The binder covers a mixed surface on its target, a DUF3067 family protein: one face of a helix, the neighboring strands and several surrounding loops. It is a 73-residue minibinder that meets this surface mainly with its second and third helices and the loop between them. None of the designs has been made or tested, so every structure and binding effect here is a prediction.

Target sequence: MEKARLRLSRTFETPSISGQELRDLIVEKWGRSYDTRLHKRGQRMYLQIMWKFLEQRSFHLNENEYQAQLDAVAEYLTLWRVGPTVRAAIRSAPPRGPGYTGGGGARAVSIPLDVQVDGARSGEWDSF

Starting binder: ELLALFAYFASLGDDEFRRFVERMFRRFEDYIRDDYGPDDDDDDDDDDDDLSNAYIQLYIFIRAFIKYAESQQ

Here is the predicted structure of the unmutated complex.
């Protein structure tokens, strides 16, 4: 029965992603601790890598606040079991990261997530 | 439930919670102002998305504050 118990344990752990792993992926790919957010448009959720970053003097959050928010984001990614999606998307993304455009605005890097949520008011968001 | 958590933290009279949430929302305002967002054919549905995204950010900020407070113990 140890094999069955180990399989159940691995099912609960996989496919997790921690806030630290998420940060490491972003820094390895684009060189800075970029900010993140979860964003819903239509029926689709995105993880967005935003254009502001921790190492910037004007960044609104200190390191502990940045990491706490990133850890919270990663918990939702783990619940949705999209850790592998995020890893693959960051590693395959173009080398150009988020940034300001020449037209005065800015652009995030957007990673579509394969999740089924009714919306932000569902019990899924509150139950964590 | 979300409103209850927000009211609870606000009721503590803790300036640290208020300043934390203000910094998080200030950052979010910058993104709203400057964000061109992902392209989508169906932008007219976004009234529900705006409300949904406001709740999403608030859930994230509340959970982040809990984690932040735990790290300061």
């Amino acid at each position: 029965m140890e094999k069955a118990r180990l399989r159940l344990s691995r099912t609960f752990e996989t496919p997790s992603i921690s806030g630290q792993e998420l940060r490491d992926l972003i820094v390895e790919k684009w060189g800075r601790s970029y900010d993140t957010r979860l964003h819903k448009r239509g029926q689709r959720m995105y993880l967005q890598i935003m254009w502001k970053f921790l190492e910037q003097r004007s960044f609104h959050l200190n390191e502990n606040e940045y990491q706490a928010q990133l850890d919270a984001v990663a918990e939702y990614l783990t619940l949705w079991r999209v850790g592998p999606t995020v890893r693959a998307a960051i590693r395959s993304a173009p080398p150009r990261g988020p940034g300001y455009t020449g037209g005065g605005g800015a652009r995030a890097v957007s990673i579509p997530l394969d999740v089924q949520v009714d919306g932000a008011r569902s019990g899924e968001w509150d139950s964590f | 439930e979300l409103l209850a958590l927000f009211a609870y933290f606000a009721s503590l009279g803790d300036d640290e919670f208020r300043r934390f949430v203000e910094r998080m929302f200030r950052r979010f305002e910058d993104y709203i102002r400057d964000d061109y967002g992902p392209d989508d054919d169906d932008d007219d549905d976004d009234d529900d998305d705006d409300l949904s995204n406001a709740y999403i950010q608030l859930y994230i900020f509340i959970r982040a504050f809990i984690k932040y407070a735990e790290s300061q113990q």

Each trial alters the parent sequence, meaning the best design so far, and is compared with it. Substitutions are always in the binder.

## Trial 1: R23K

R23, on the binder's second helix, forms a salt bridge with target E65. Does R23K weaken or strengthen predicted binding?

Neither; it holds steady, and the parent sequence stays. Lysine keeps the salt bridge and packs against target L61 and E65. Either long, positively charged side chain seems able to serve this glutamate.

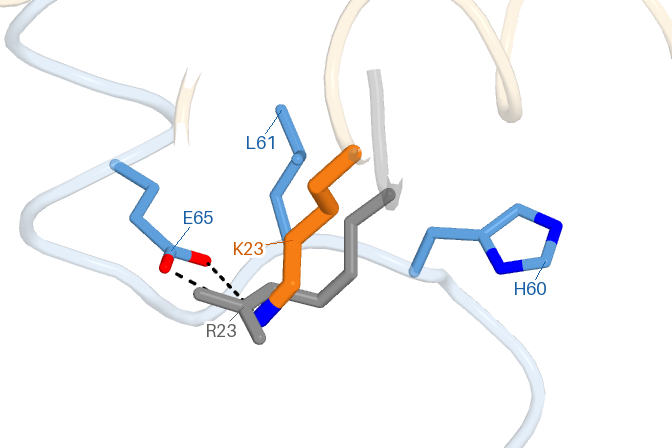
R23K beside target H60, L61 and E65, with the old side chain in gray, the new one in orange and target residues in blue. These views use one predicted model apiece and draw its polar contacts as dashes; the text follows the consensus of the predictions, so the two can differ.

## Trial 2: D35I

Binder D35, in the loop after the second helix, pairs with target R37 and rests against target W51. How does D35I look for binding?

Poor; predicted binding deteriorates, and the substitution is dropped. Isoleucine finds no lasting contact, the binder shifts, and its R27 no longer packs against target D35 and F59. The missing charge may contribute, but so may isoleucine's branching next to the backbone, which can restrict a loop.

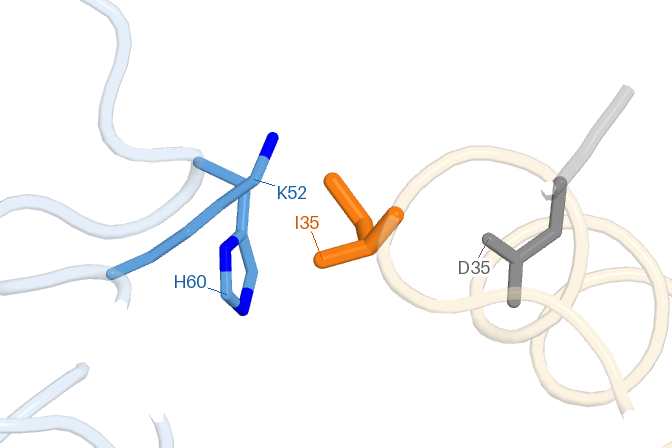
D35I near target K52 and H60, with the old binder laid onto the new pose.

## Trial 3: F20V and R27V

Both positions lie on the second helix. Binder F20 packs against target E65, while binder R27 lies against target D35, F59 and L61 and forms a salt bridge with that aspartate. Is the F20V, R27V variant a stronger or weaker binder than the parent sequence?

Much weaker, by prediction, so it is set aside. Neither valine keeps hold of the target, the pose moves, and binder M24 loses target L61 and Q69. Valine is probably too short to span these gaps, though the two substitutions cannot be judged separately.

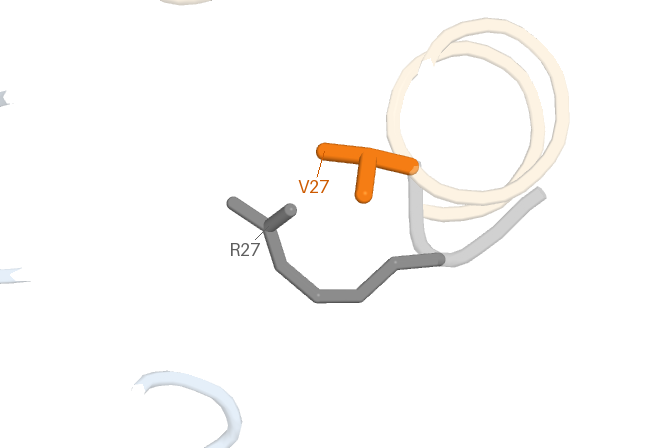
R27V, with the old binder laid onto the new pose and no target residue close enough to draw.

## Trial 4: L5R and R63L

L5, on the binder's first helix, has no regular contact with the target. R63, on the third, packs against target Y76 and F128 and hydrogen-bonds to Y76 and the backbone of W125 and F128. Would the L5R, R63L variant outcompete the parent sequence for the target?

Yes, it is predicted to, and it becomes the parent sequence. R5 remains out of contact, while L63 settles against A72, E75 and Y76 on the target helix. Elsewhere, binder R27 gains a hydrogen bond to the backbone of target T36, and binder D34 gains one to target Y100. A compact nonpolar group may suit the helix face better than an arginine reaching for the target's tail, but the gain belongs to the pair.

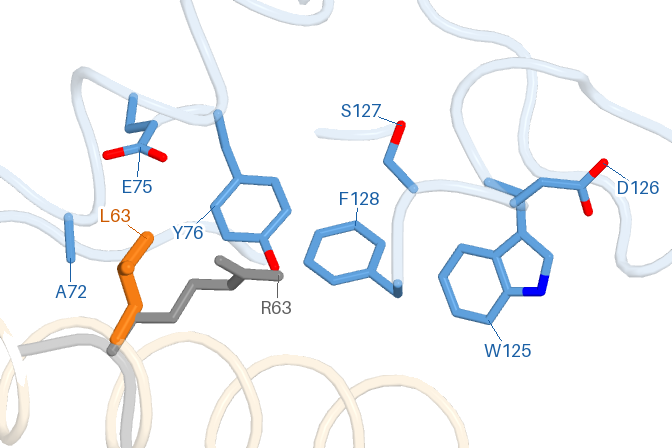
R63L with target A72, E75, Y76 and the tail from W125 to F128.

## Trial 5: Y68F

Y68, late in the binder's third helix, packs against target N64 and E65. In which direction does Y68F push predicted binding?

Upward, and F68 joins R5 and L63 in the parent sequence. The ring keeps the same partners, and the only new contact brings binder E16 near the like-charged target E65, which hardly explains a gain. Perhaps the tyrosine hydroxyl was partly shielded from water without earning a hydrogen bond in return.

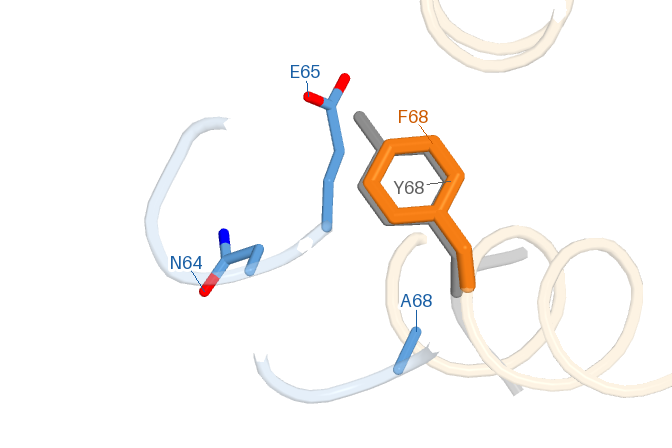
Y68F beside target N64, E65 and A68.

## Trial 6: D49E

D49, early in the binder's third helix, forms a salt bridge with target K40, packs against R41 and hydrogen-bonds to the backbone of G42. Does D49E weaken or strengthen binding in the model?

Neither; it is about level, so D49 stays. Glutamate retains the contacts with R41 and G42 but gives up the K40 salt bridge. That particular pairing appears dispensable, at least while an acid still sits beside these basic residues.

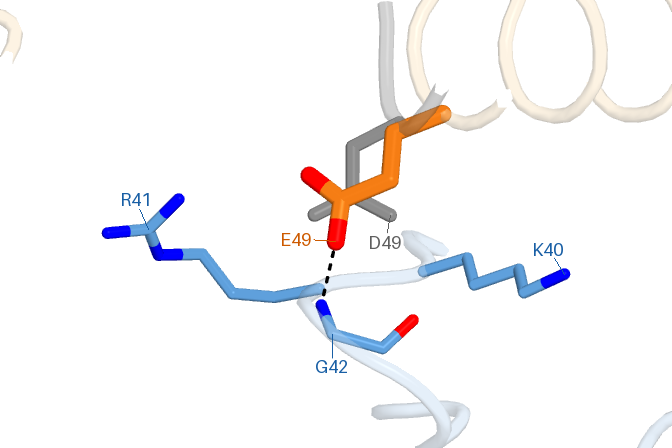
D49E with target K40, R41 and G42.

## Trial 7: M24E and I60L

Binder M24, on the second helix, touches target L61 and Q69. Binder I60, on the third, sits in a hydrophobic patch of target L38, A72, V73 and Y76. How do M24E and I60L together look for binding?

Very poor; predicted binding falls sharply, and neither is kept. L60 reaches the same residues as isoleucine, whereas E24 holds L61 and loses Q69. Placing a charge against a leucine is a likely cost, although a subtler misfit at position 60 cannot be excluded.

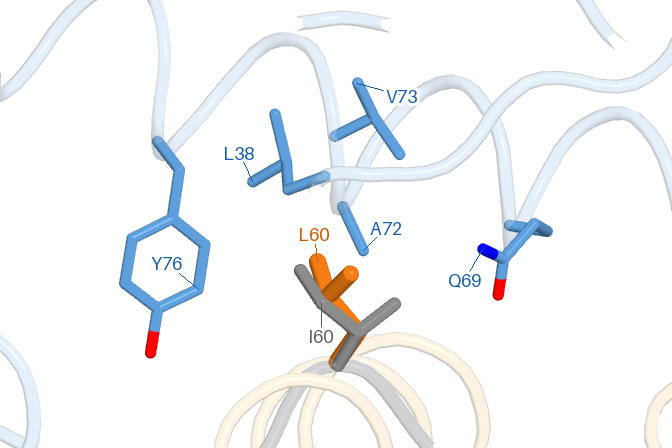
I60L among target L38, Q69, A72, V73 and Y76.

## Trial 8: Q72S

Q72, near the end of the binder, only grazes target N64. Is the Q72S variant expected to be a stronger or weaker binder than the parent sequence?

Neither; it is about on par and is not adopted. Serine makes no lasting contact, which suggests that the glutamine's light touch contributes little.

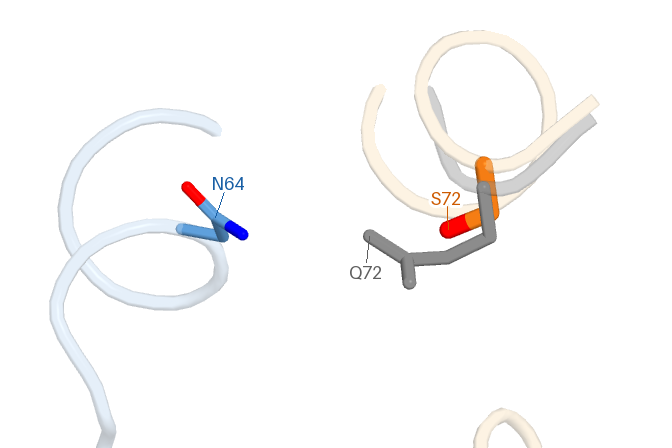
Q72S near target N64.

## Trial 9: F20W

The ring of binder F20 lies against target E65. Would the F20W variant outcompete the parent sequence?

No, it is predicted to lose by a wide margin, so F20 remains. Tryptophan still packs against E65, and binder R23 now does too, so the contacts do not account for the drop. The larger ring may fit badly at the interface or between the binder's own helices.

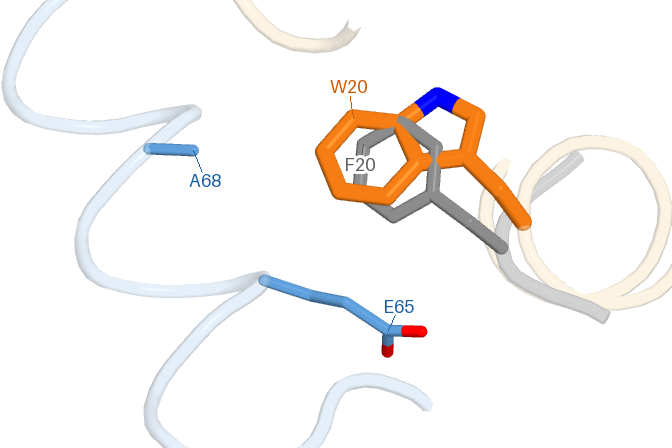
F20W with target E65 and A68.

## Trial 10: D39A and Y59A

D39, in the binder's loop, has no regular target partner, while Y59, on the third helix, packs against target W125. In which direction do D39A and Y59A push binding?

Nowhere; the prediction stays put, as does the parent sequence. A39 remains out of contact, and A59 just brushes target Y76. Even a whole aromatic ring can apparently be spared here, suggesting that the contact with W125 is peripheral.

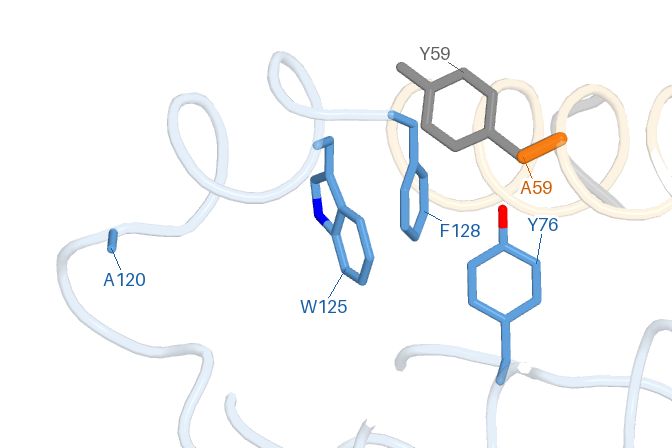
Y59A with target Y76, A120, W125 and F128.

## Trial 11: D42G

Binder D42, in the same acidic loop, forms a salt bridge with target R41. Does D42G weaken or strengthen predicted binding?

Neither; it is essentially steady, and the substitution is not carried forward. Glycine makes no lasting contact, and binder K67 stops packing against target E75. A salt bridge from a loop may be worth little because water competes for both charges.

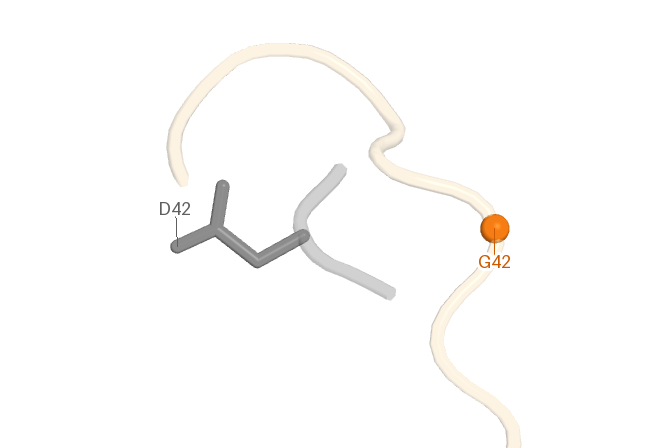
D42G, with the old binder laid onto the new pose and no target residue near enough to show.

## Trial 12: D34E and D35L

Binder D34 ends the second helix. It packs against target W51 and Y100, pairs with K52, and hydrogen-bonds to Y100 and, backbone to backbone, to A106. Binder D35 next door engages target R37 and W51. How do D34E and D35L look for binding?

Unremarkable, with predicted binding about unchanged, so both aspartates stay. E34 keeps the K52 salt bridge and hydrogen-bonds to W51 and Y100, though the A106 link goes. L35 only skims R37. The R37 salt bridge is thus not indispensable: leucine may suit the loop better than isoleucine did, or E34 may compensate.

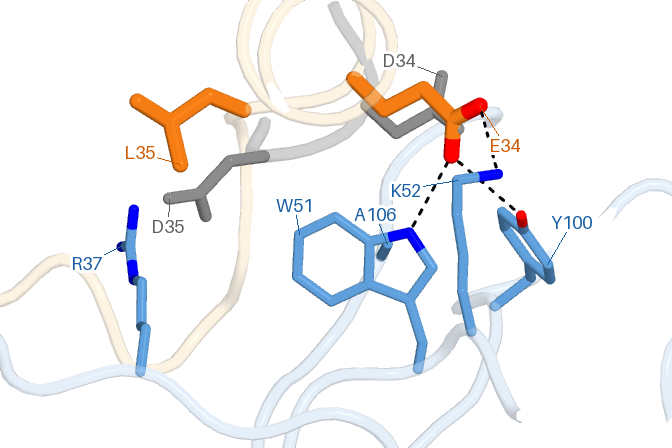
D34E and D35L with target R37, W51, K52, Y100 and A106.

## Trial 13: E1F

E1, the binder's first residue, has no persistent target contact in the parent sequence. Is the E1F variant a stronger or weaker binder?

Weaker, according to the model, and it is discarded. Phenylalanine finds no partner either. Binder K67 stops packing against target E75, but that also happened without penalty with D42G, so the contacts leave this result unexplained.

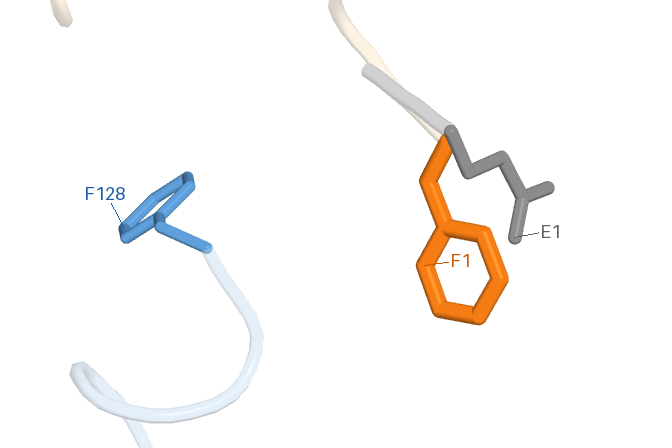
E1F near target F128.

## Trial 14: D34M and I62Y

Binder D34 has its salt bridge to target K52 and its contacts with W51, Y100 and A106. Binder I62, on the third helix, has no regular target contact. Would the D34M, I62Y variant outcompete the parent sequence?

No, it is expected to lose, and the parent sequence stands. M34 preserves the packing and the backbone link to A106, but loses the K52 salt bridge and the Y100 hydrogen bond. Y62 reaches target F128. Since glutamate was tolerated at position 34, losing the acid is a plausible cause, though Y62 may share the responsibility.

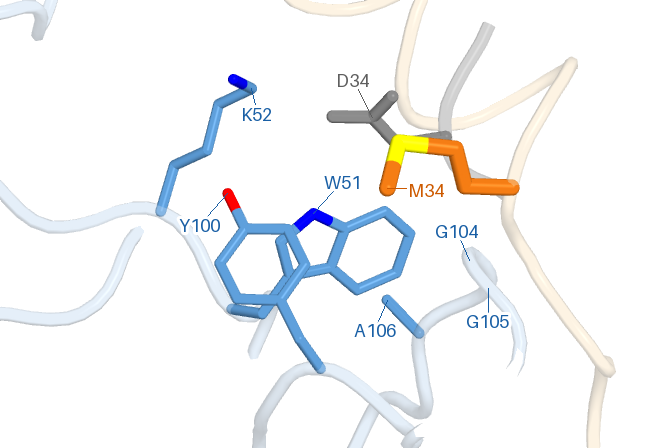
D34M with target W51, K52, Y100 and G104 to A106.

## Trial 15: Y31W

Binder Y31, on the second helix, hydrogen-bonds to target D35 and packs against it as well as M50, W51 and K52. In which direction does Y31W push computed binding?

Nowhere to speak of, so tyrosine stays. Tryptophan lies against target R37 and M50 instead, without the hydrogen bond. Its broader ring may make up for the contacts it surrenders.

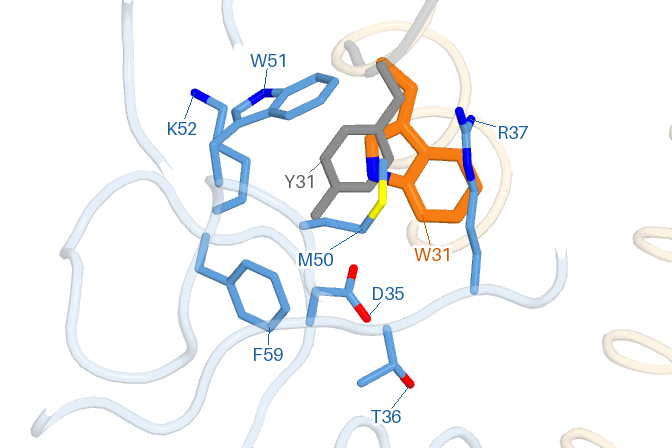
Y31W among target D35, T36, R37, M50, W51, K52 and F59.

## Trial 16: Y31F and A64F

Binder Y31 offers its hydroxyl to target D35 and its ring to M50, W51 and K52. Binder A64, on the third helix, sits against target Q69. Do Y31F and A64F together weaken or strengthen binding?

They are predicted to weaken it greatly, and both are dropped. The model cannot place this variant reliably, so its contacts are unknown. Because tryptophan managed without the D35 hydrogen bond, crowding by a large ring at position 64 is the likelier explanation, but neither substitution is tried alone.

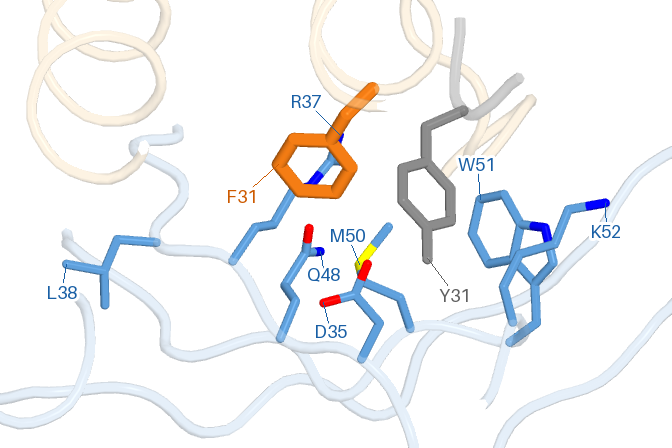
Y31F laid onto the earlier design's pose, with target D35, R37, L38, Q48, M50, W51 and K52.

## Trial 17: D49Q and N53Q

Binder D49 engages target K40, R41 and G42. One helical turn along, binder N53 packs against target H39 and K40 and hydrogen-bonds to the K40 backbone. How do D49Q and N53Q look for binding?

Poor; modelled binding declines, and the pair is not kept. Q53 reproduces the asparagine's contacts, while Q49 lets go of the target. Glutamate, of similar length, held on at position 49, which points to the lost negative charge without proving it responsible.

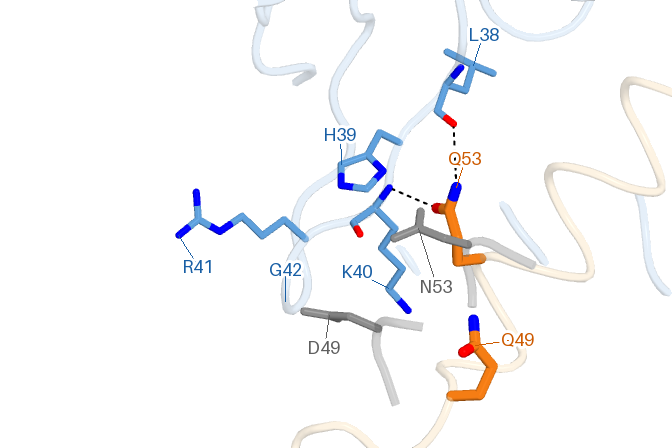
D49Q and N53Q along target L38, H39, K40, R41 and G42.

## Trial 18: F20Y and D39N

Binder F20 rests on target E65, and binder D39 has no regular partner on the target. Is the F20Y, D39N variant a stronger or weaker binder than the parent sequence?

Far weaker, by prediction, and it is not adopted. Y20 still meets E65 and N39 remains out of contact. Elsewhere, binder M24 loses target Q69, and binder R33 approaches the like-charged target K52. Position 39 accepted alanine alongside Y59A, while position 20 rejected tryptophan, so suspicion falls on the added hydroxyl, perhaps for lack of room.

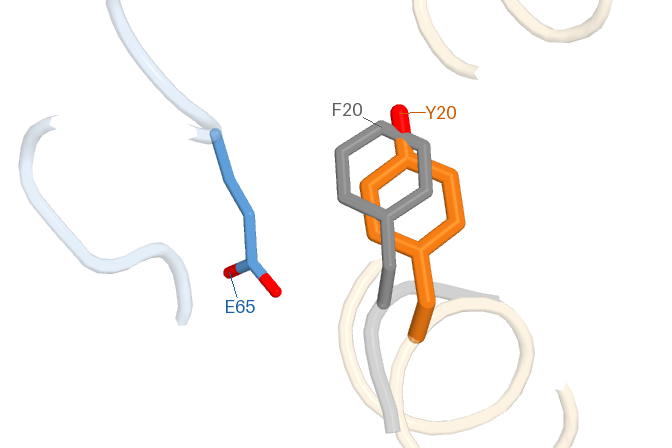
F20Y beside target E65.

## What this target wants from a binder

The best design carries L5R, R63L and Y68F, and is predicted to bind far better than the starting binder, with a confidently modelled interface.

Final binder: ELLARFAYFASLGDDEFRRFVERMFRRFEDYIRDDYGPDDDDDDDDDDDDLSNAYIQLYIFILAFIKFAESQQ

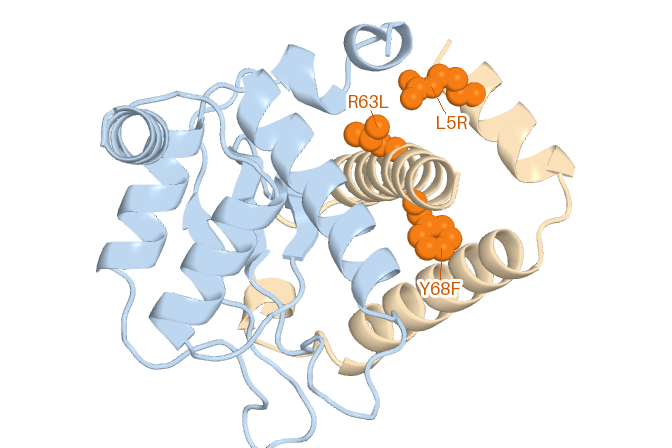
The whole final complex, with the target in pale blue, the binder in pale orange and side chains that differ from the start as orange spheres.

Along the target helix and the adjoining strand, the predictions favor closely fitted nonpolar side chains. Binder I60 covers target L38, A72, V73 and Y76, with L63 beside it, although leucine's benefit is seen only together with R5. Phenylalanine is preferred at binder positions 20 and 68, both against target E65. Binder M24 and the small A64 are best retained, since variants placing a charge at 24 or a ring at 64 fare very badly, each with a second substitution.

Around this core, the predictions favor arginine or lysine at binder position 23 for target E65, the long R27 for target D35, and tyrosine or tryptophan at 31 against target M50. They lean toward acids at binder position 34, facing target K52 and Y100, and at 49, facing target K40 to G42. Binder positions 39, 42, 59 and 72 appear forgiving.

The models argue against tryptophan and probably tyrosine at binder position 20, shortening 20 and 27 together, isoleucine at 35 and phenylalanine at 1. Overall, they suggest that the fit of a side chain matters more here than adding bulk or preserving every salt bridge.